# Side-chain changes in a minibinder against a Blautia DUF3783 protein

The target is a DUF3783 domain-containing protein from Blautia.

Target sequence: MIRRPNILYYNNGQTEKGKVLEKAARRMGFDFSPILPQNVLQTVGYLAKIKGFPPRKISMLENLPSIPVDVMVMCNFTDDNLNHLLRMMKNGELPSVALKAVLTSQNCFWTFAHLVKELEEEHRDFMDREEEK

Starting binder sequence: SPMSRRSLEAFLEWAKDADPEILKVKLEMLAKKGELDEENKRKILEVMKGFSPEIAEVARKVLSQ

Predicted starting complex, target first:
């Protein structure tokens, strides 16, 4: 069984950016797994194919939330893998991604949509602190 | 870092239907990494009493250490 670094990517309609990111990920030896809009209410653990995360049964009463940006979740990354990827984005060798997270022992239980809301709230909290200066 | 309230809620939602053996592994991992403070443990024990007896027993066994 091979445990490879894997990038989960929600493209939010940015299809060409996603193609560039996928090519780069595969050249670096990473897997690349699109997150489809119909799957945003699944757990991150399920989307990352971690054992113990069966698909959630989505009620017909649950609405798919709007996610206004692209999002990347980095799974099974070493520190070196993460630093390399982030440096390429900062240097302009790869397009930057609006919201990024690392899969953790805690956030694997979150739905992807809930993870995105948390990332958005962290961004808002940062901007609020800057205004108080 | 201890789990936030939101992370704990997500964990408990996942655990409702979890395989007891897998739950044991995940709980042991969280405890080993220092991600369960005493408040988290108390809440897990309280909520899991309402789940299946097997789930409640796993929680008691792992978190009593």
């Amino acid at each position: 069984m091979i445990r490879r670094p894997n990038i989960l990517y929600y493209n939010n309609g940015q299809t060409e950016k996603g193609k560039v990111l996928e090519k780069a990920a595969r050249r670096m030896g990473f897997d690349f797994s699109p997150i489809l809009p119909q799957n945003v209410l699944q757990t991150v653990g399920y989307l990352a194919k971690i054992k113990g995360f069966p698909p959630r049964k989505i009620s017909m009463l649950e609405n798919l939330p709007s996610i206004p940006v692209d999002v990347m979740v980095m799974c099974n990354f070493t520190d070196d893998n993460l630093n390399h990827l982030l440096r390429m984005m900062k240097n302009g060798e790869l397009p930057s991604v609006a919201l990024k997270a690392v899969l953790t022992s805690q956030n694997c239980f979150w739905t992807f949509a809930h993870l995105v809301k948390e990332l958005e709230e962290e961004h808002r909290d940062f901007m609020d602190r800057e205004e108080e200066k | 870092s201890p789990m936030s309230r939101r992370s704990l809620e997500a964990f408990l939602e996942w655990a409702k239907d979890a395989d007891p053996e897998i739950l044991k592994v995940k709980l042991e991992m969280l405890a080993k990494k220092g991600e369960l403070d005493e408040e988290n443990k108390r809440k897990i024990l309280e909520v899991m009493k309402g789940f299946s007896p097997e789930i409640a027993e796993v929680a008691r066994k792992v978190l009593s250490q």

Every structure described here, and every gain, loss or neutral effect, is a computational estimate rather than a measurement.

## Variant 1: E35V

The complex formed with the binder bearing E35V is predicted to be looser than with the starting design. Glu35, in a binder loop, lies against target Gln106 and hydrogen bonds to it and to Ser105. Valine's side chain cannot form such bonds, which may explain why the variant has no reliable docking position. The starting design remains the template, the best design so far and the one that receives the next change.

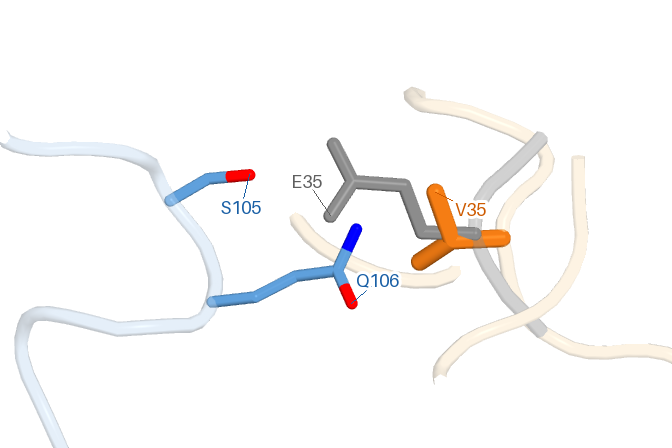
E35V beside target Ser105 and Gln106, with the old side chain in gray, the new one in orange and the target's residues in blue. The close-ups each come from a single predicted structure, whose polar contacts are dashed; a bond that most other predictions lack is treated as absent in the text.

## Variant 2: A10Q

Carrying A10Q, the modelled complex appears far less stable than the template's. Ala10, in the binder's first helix, rests its methyl group against target Phe109 and Trp110. With glutamine there, the binder cannot be placed with confidence. A long, polar side chain probably has no room so close to these rings, and the change is dropped.

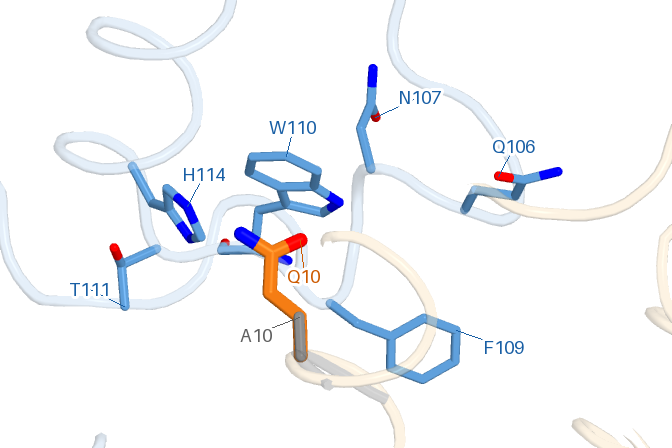
A10Q laid onto the template's pose, with target residues including Phe109, Trp110 and His114.

## Variant 3: L30Y

The L30Y variant, modelled with the target, is seemingly a much weaker binder than the template. Leu30, in the binder's second helix, sits against target Ser105, whereas the tyrosine variant yields no dependable arrangement. A rigid ring tipped with a hydroxyl may fit poorly in a space that suits leucine. Leu30 stays.

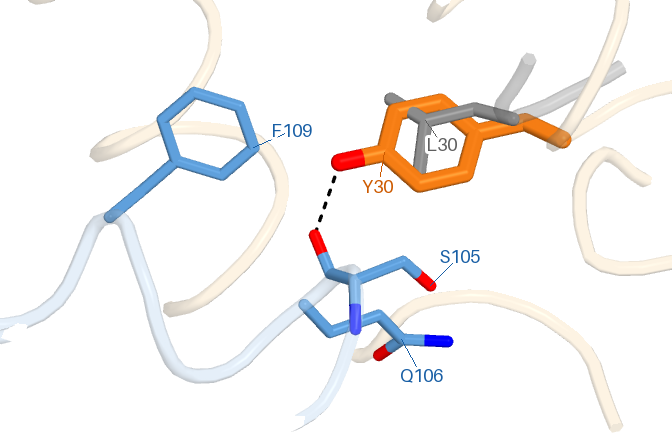
L30Y with target Ser105, Gln106 and Phe109.

## Variant 4: A10E

For A10E, the computed verdict is a severely impaired binder. The template's close fit between Ala10 and target Phe109 and Trp110 gives way to an uncertain binding mode. Glutamate would bring a charge against the aromatic rings, but neutral glutamine also fares badly, so size is the likelier common cause. The template is unchanged.

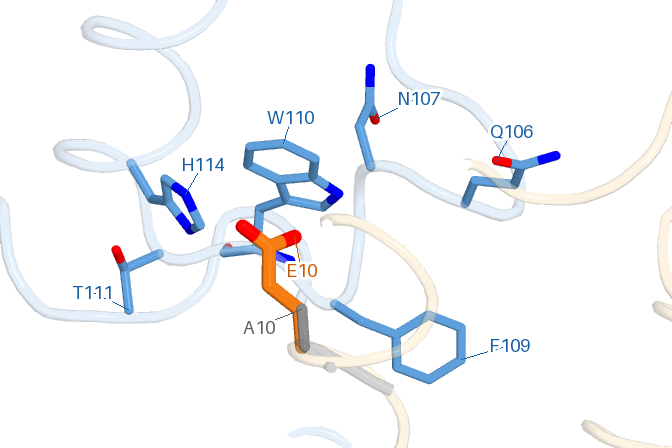
A10E superimposed on the template's pose, with target residues including Phe109, Trp110 and His114.

## Variant 5: W14Q

From what the model says, W14Q likely diminishes binding greatly. In the template's first helix, Trp14 meets target Phe53 and Phe109 and hydrogen bonds to the backbone of target Gly52. Glutamine can also donate a hydrogen bond, but it lacks the indole's broad, flat face. Losing that surface plausibly explains why no trustworthy complex emerges. Trp14 is retained.

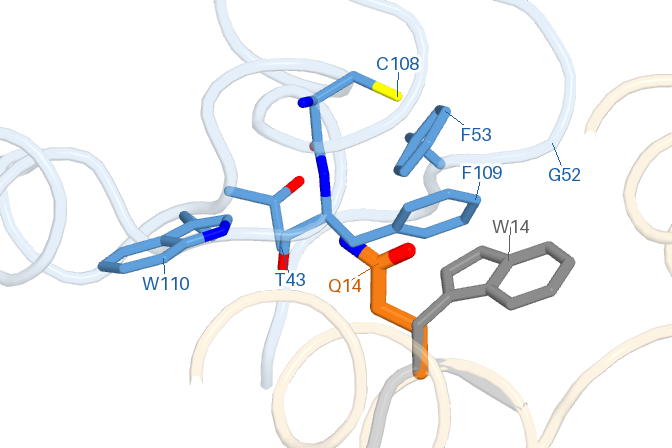
W14Q laid onto the template's pose, with target residues including Gly52, Phe53 and Phe109.

## Variant 6: F11Y

According to the prediction, F11Y makes the binder far worse at holding the target. Phe11, in the template's first helix, makes an aromatic contact with target Phe109. Tyrosine adds only a hydroxyl, yet the binder's placement becomes unreliable. The hydroxyl may crowd its neighbours or be buried without a hydrogen-bonding partner. The change is set aside.

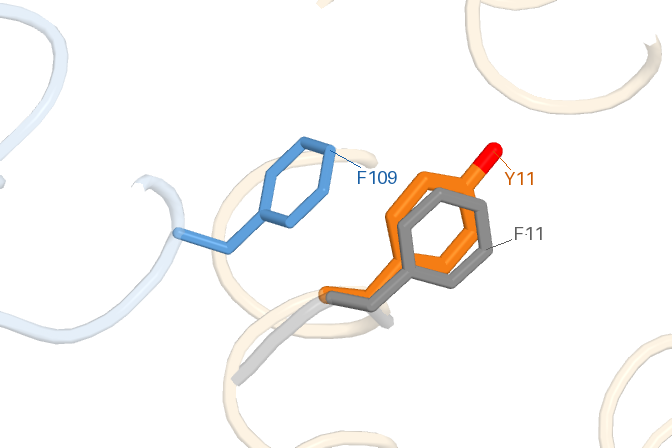
F11Y beside target Phe109.

## Variant 7: I22L

The complex formed with the binder bearing I22L is predicted to be much looser than with the template. Ile22, in the binder's second helix, leans on Gly52 in a target loop, while the leucine variant has no well-defined position on the target. The two side chains are similarly hydrophobic isomers, so the branching pattern presumably matters against the exposed backbone of a glycine. Ile22 stays.

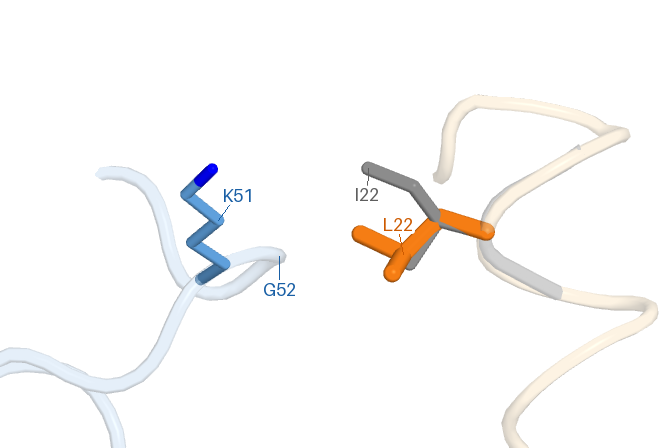
I22L superimposed on the template's pose, with target Lys51 and Gly52.

## Variant 8: L12Y

Carrying L12Y, the modelled complex appears more stable than the template's. Position 12 lies in the binder's first helix, and neither leucine nor tyrosine keeps a consistent contact with the target. Elsewhere, binder Lys26 gains a contact with target Phe53. A small adjustment of the helices is possible, but the contacts at position 12 do not explain the gain. The L12Y design becomes the template.

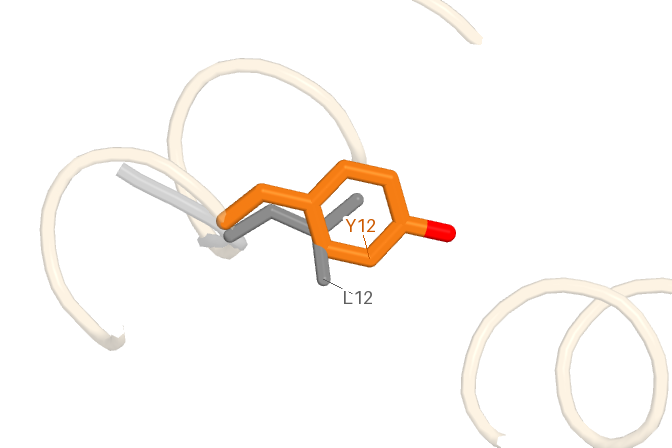
L12Y, with no target residue near enough to be drawn.

## Variant 9: K26Q

The K26Q variant, modelled with the target, is seemingly a stronger binder than the template. Lys26, in the binder's second helix, hydrogen bonds to the backbone of target Lys51 and touches Phe53. Glutamine gives up that bond and lies against both Phe53 and Phe109 of the target. A neutral, planar amide may suit this aromatic patch better than a positive charge, particularly with a target lysine nearby. The template is now L12Y/K26Q.

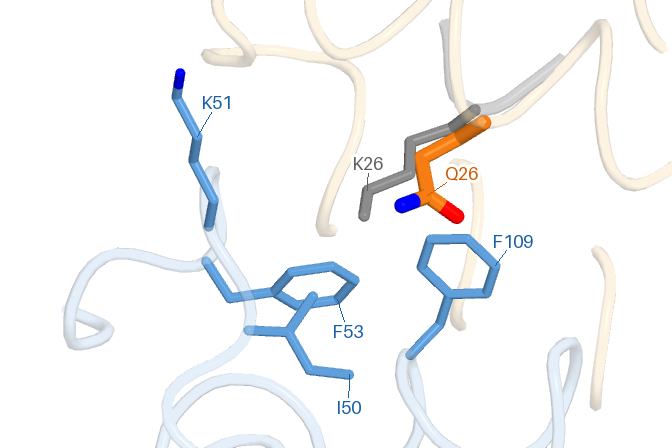
K26Q with target Ile50, Lys51, Phe53 and Phe109.

## Variant 10: P2L

For P2L, the computed verdict is a binder about equivalent to the template. Pro2, in the binder's N-terminal loop, only grazes target Gln106, and leucine does the same. The larger hydrophobic side chain apparently finds nothing more to engage, and the template keeps proline.

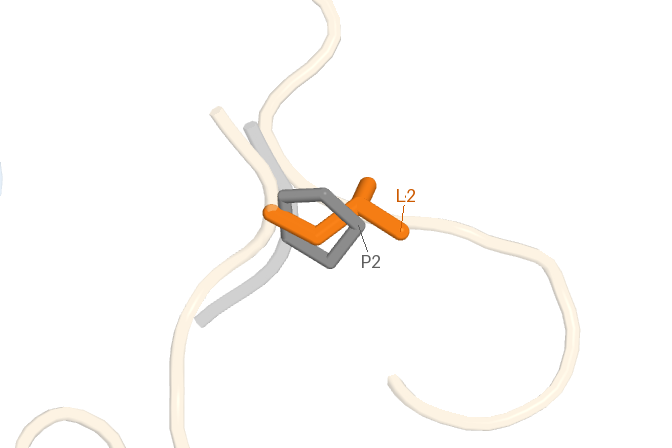
P2L, with no target residue close enough to be shown.

## Variant 11: A10V

From what the model says, A10V likely weakens binding sharply. Valine preserves the nonpolar character of binder Ala10, yet the template's fit against target Phe109 and Trp110 is replaced by an uncertain placement. Since amide, acidic and nonpolar replacements all fare badly, limited space is the simplest interpretation. Valine's lower helix propensity may add to the cost. Ala10 is retained.

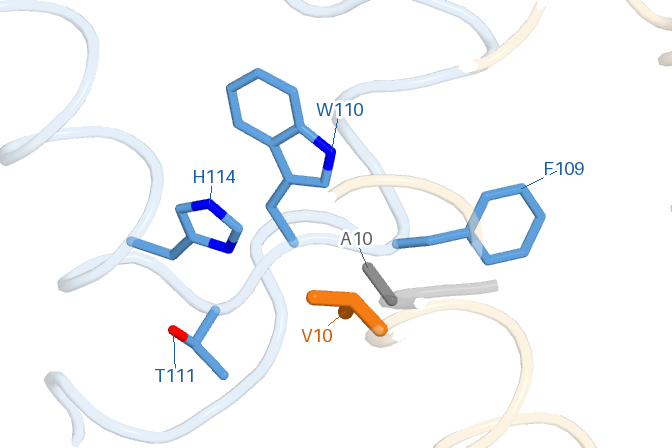
A10V with target Phe109, Trp110, Thr111 and His114.

## Variant 12: F11N

According to the prediction, F11N leaves the binder much worse than the template at holding the target. Asparagine removes the ring with which binder Phe11 meets target Phe109, and no convincing complex results. A short, polar side chain probably cannot supply the same nonpolar surface, and it is also a poor helix former. The change is dropped.

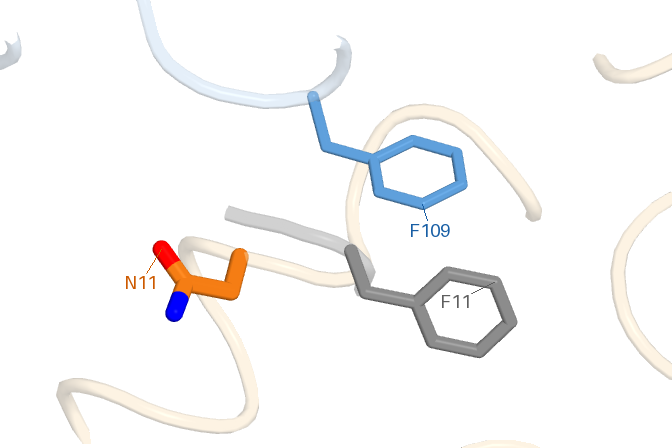
F11N laid onto the template's pose, beside target Phe109.

## Variant 13: F11Y

With F11Y now made in the L12Y/K26Q template, the complex is again predicted to be far looser. Binder Phe11 still adjoins target Phe109 in the template, and tyrosine again leaves the docking in doubt. Together with F11N, this suggests that the position needs a ring without a polar tip. Phe11 stays.

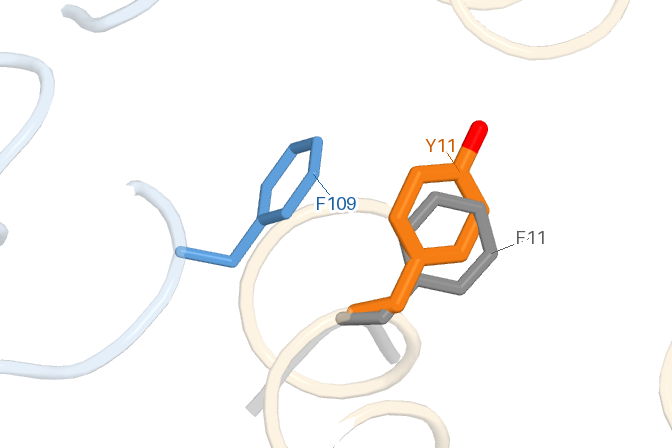
F11Y with target Phe109.

## Variant 14: L30Q

Carrying L30Q, the modelled complex appears much less stable than the template's. Where binder Leu30 rests against target Ser105, glutamine merely brushes Ser105 and Phe109. Contacts around target Gln106 also shift: binder Glu35 loses its hydrogen bond to it, while binder Pro2 gains a backbone hydrogen bond and Ser7 settles against it. These additions evidently do not compensate. As tyrosine also fares badly, leucine's aliphatic shape seems to matter, and it is kept.

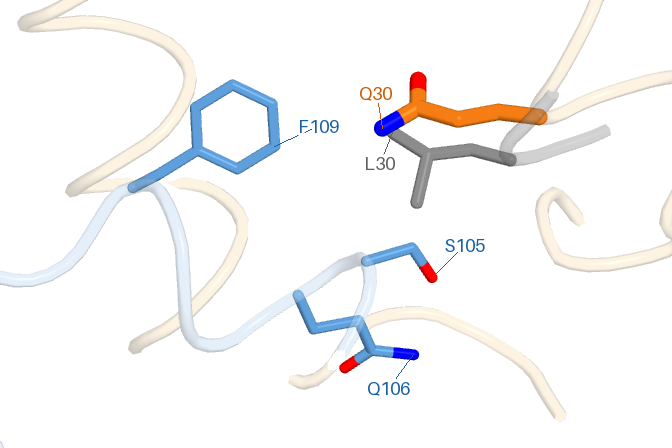
L30Q with target Ser105, Gln106 and Phe109.

## Variant 15: M3A

The M3A variant, modelled with the target, is seemingly a far weaker binder than the template. Met3, in the binder's N-terminal loop, lies along target Gln106. Alanine is probably too short to maintain that contact, and the variant cannot be positioned reliably. Even a residue near a chain end can matter, and Met3 remains.

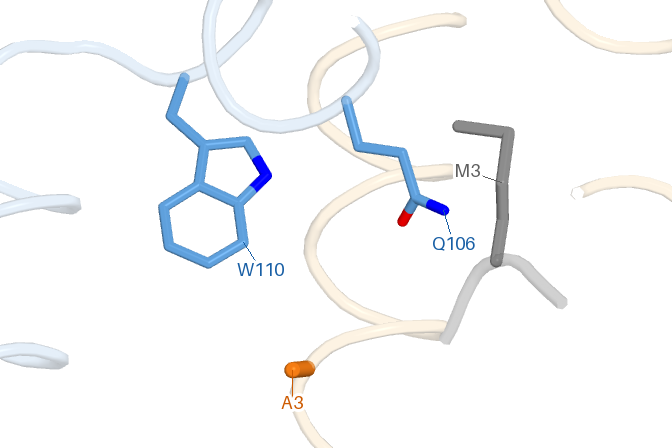
M3A superimposed on the template's pose, with target Gln106 and Trp110.

## Variant 16: S7T

For S7T, the computed verdict is an improved binder. Ser7, in the template's first helix, hydrogen bonds to target Gln106 and Trp110, whereas threonine keeps only the bond to Trp110. The contacts alone therefore do not account for the gain, although the added methyl group may hold the hydroxyl in a useful orientation. The template becomes S7T/L12Y/K26Q.

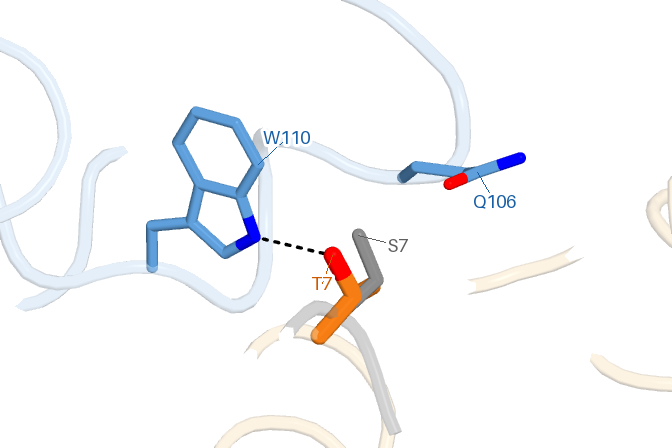
S7T with target Gln106 and Trp110.

## Variant 17: P2L

From what the model says, P2L likely diminishes binding in this template. Both proline and leucine at binder position 2 make only glancing contact with target Gln106, which leaves the loss unexplained. The same change is neutral alongside Ser7, so its effect seems to depend on the surrounding sequence. Pro2 stays.

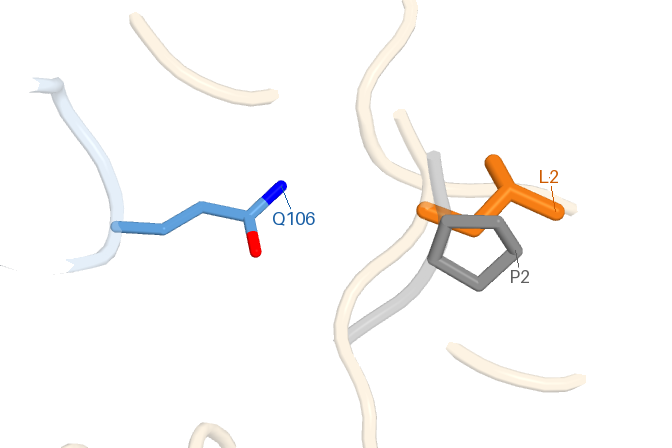
P2L beside target Gln106.

## Variant 18: M3R

According to the prediction, M3R makes the binder far worse at holding the target. The template's Met3 contacts target Gln106, but with arginine the binding mode is unresolved. Arginine has the length that alanine lacks, so reach alone seems insufficient, and methionine's nonpolar character probably matters too. The change is not kept.

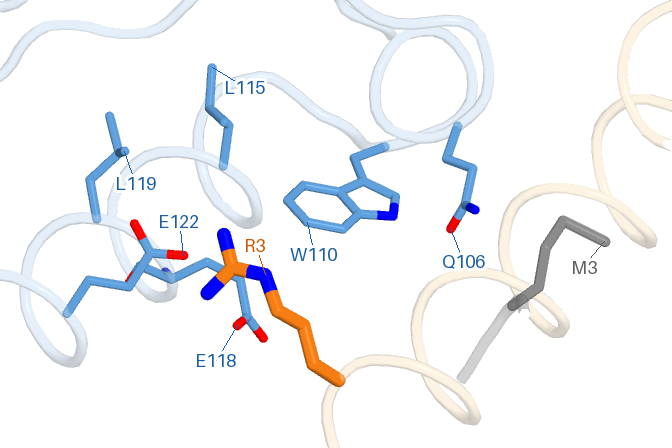
M3R laid onto the template's pose, with target residues including Gln106, Trp110 and Glu118.

## The final design

The best design overall carries S7T/L12Y/K26Q. It is predicted to bind far better than the starting design, and its interface is modelled with confidence.

Final binder sequence: SPMSRRTLEAFYEWAKDADPEILKVQLEMLAKKGELDEENKRKILEVMKGFSPEIAEVARKVLSQ

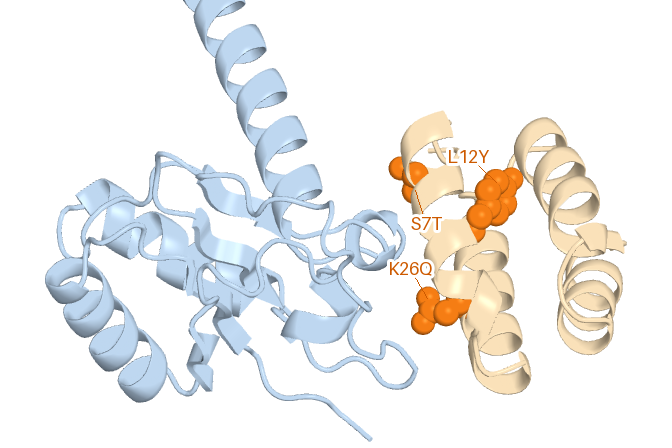
The whole final complex, with the target in pale blue, the binder in pale orange and the side chains changed by S7T/L12Y/K26Q as orange spheres.

## What this target wants from a binder

The predictions favor a close fit to the target's aromatic surface of Phe53, Phe109 and Trp110. On the binder's first helix, that means a very small side chain at position 10 (alanine), a plain phenyl ring at 11 and tryptophan at 14, which also hydrogen bonds to the backbone of target Gly52. Threonine is preferred to serine at position 7 as the partner of target Trp110. On the second helix, neutral glutamine is preferred to lysine at 26, where it meets target Phe109 in the final model.

Around this centre, the predictions favor binder Ile22 against target Lys51 and Gly52, Leu30 against target Ser105, and the long, nonpolar Met3 against target Gln106. Binder Glu35 supplies hydrogen bonds to target Ser105 and Gln106. Binder Arg6 forms a salt bridge with target Glu118, and Ser1 a backbone hydrogen bond to target Gln106, though no variant tests either. Tyrosine is favored over leucine at binder position 12, apparently through an indirect effect.

The predictions argue against enlarging binder Ala10, making positions 11, 14 or 30 more polar, shortening or charging Met3, and replacing Glu35 with valine. Leucine at position 2 offers no advantage. Even changes that look conservative, such as F11Y, I22L and A10V, are expected to weaken binding greatly, which suggests that this target is as sensitive to a side chain's exact shape as to its chemical class.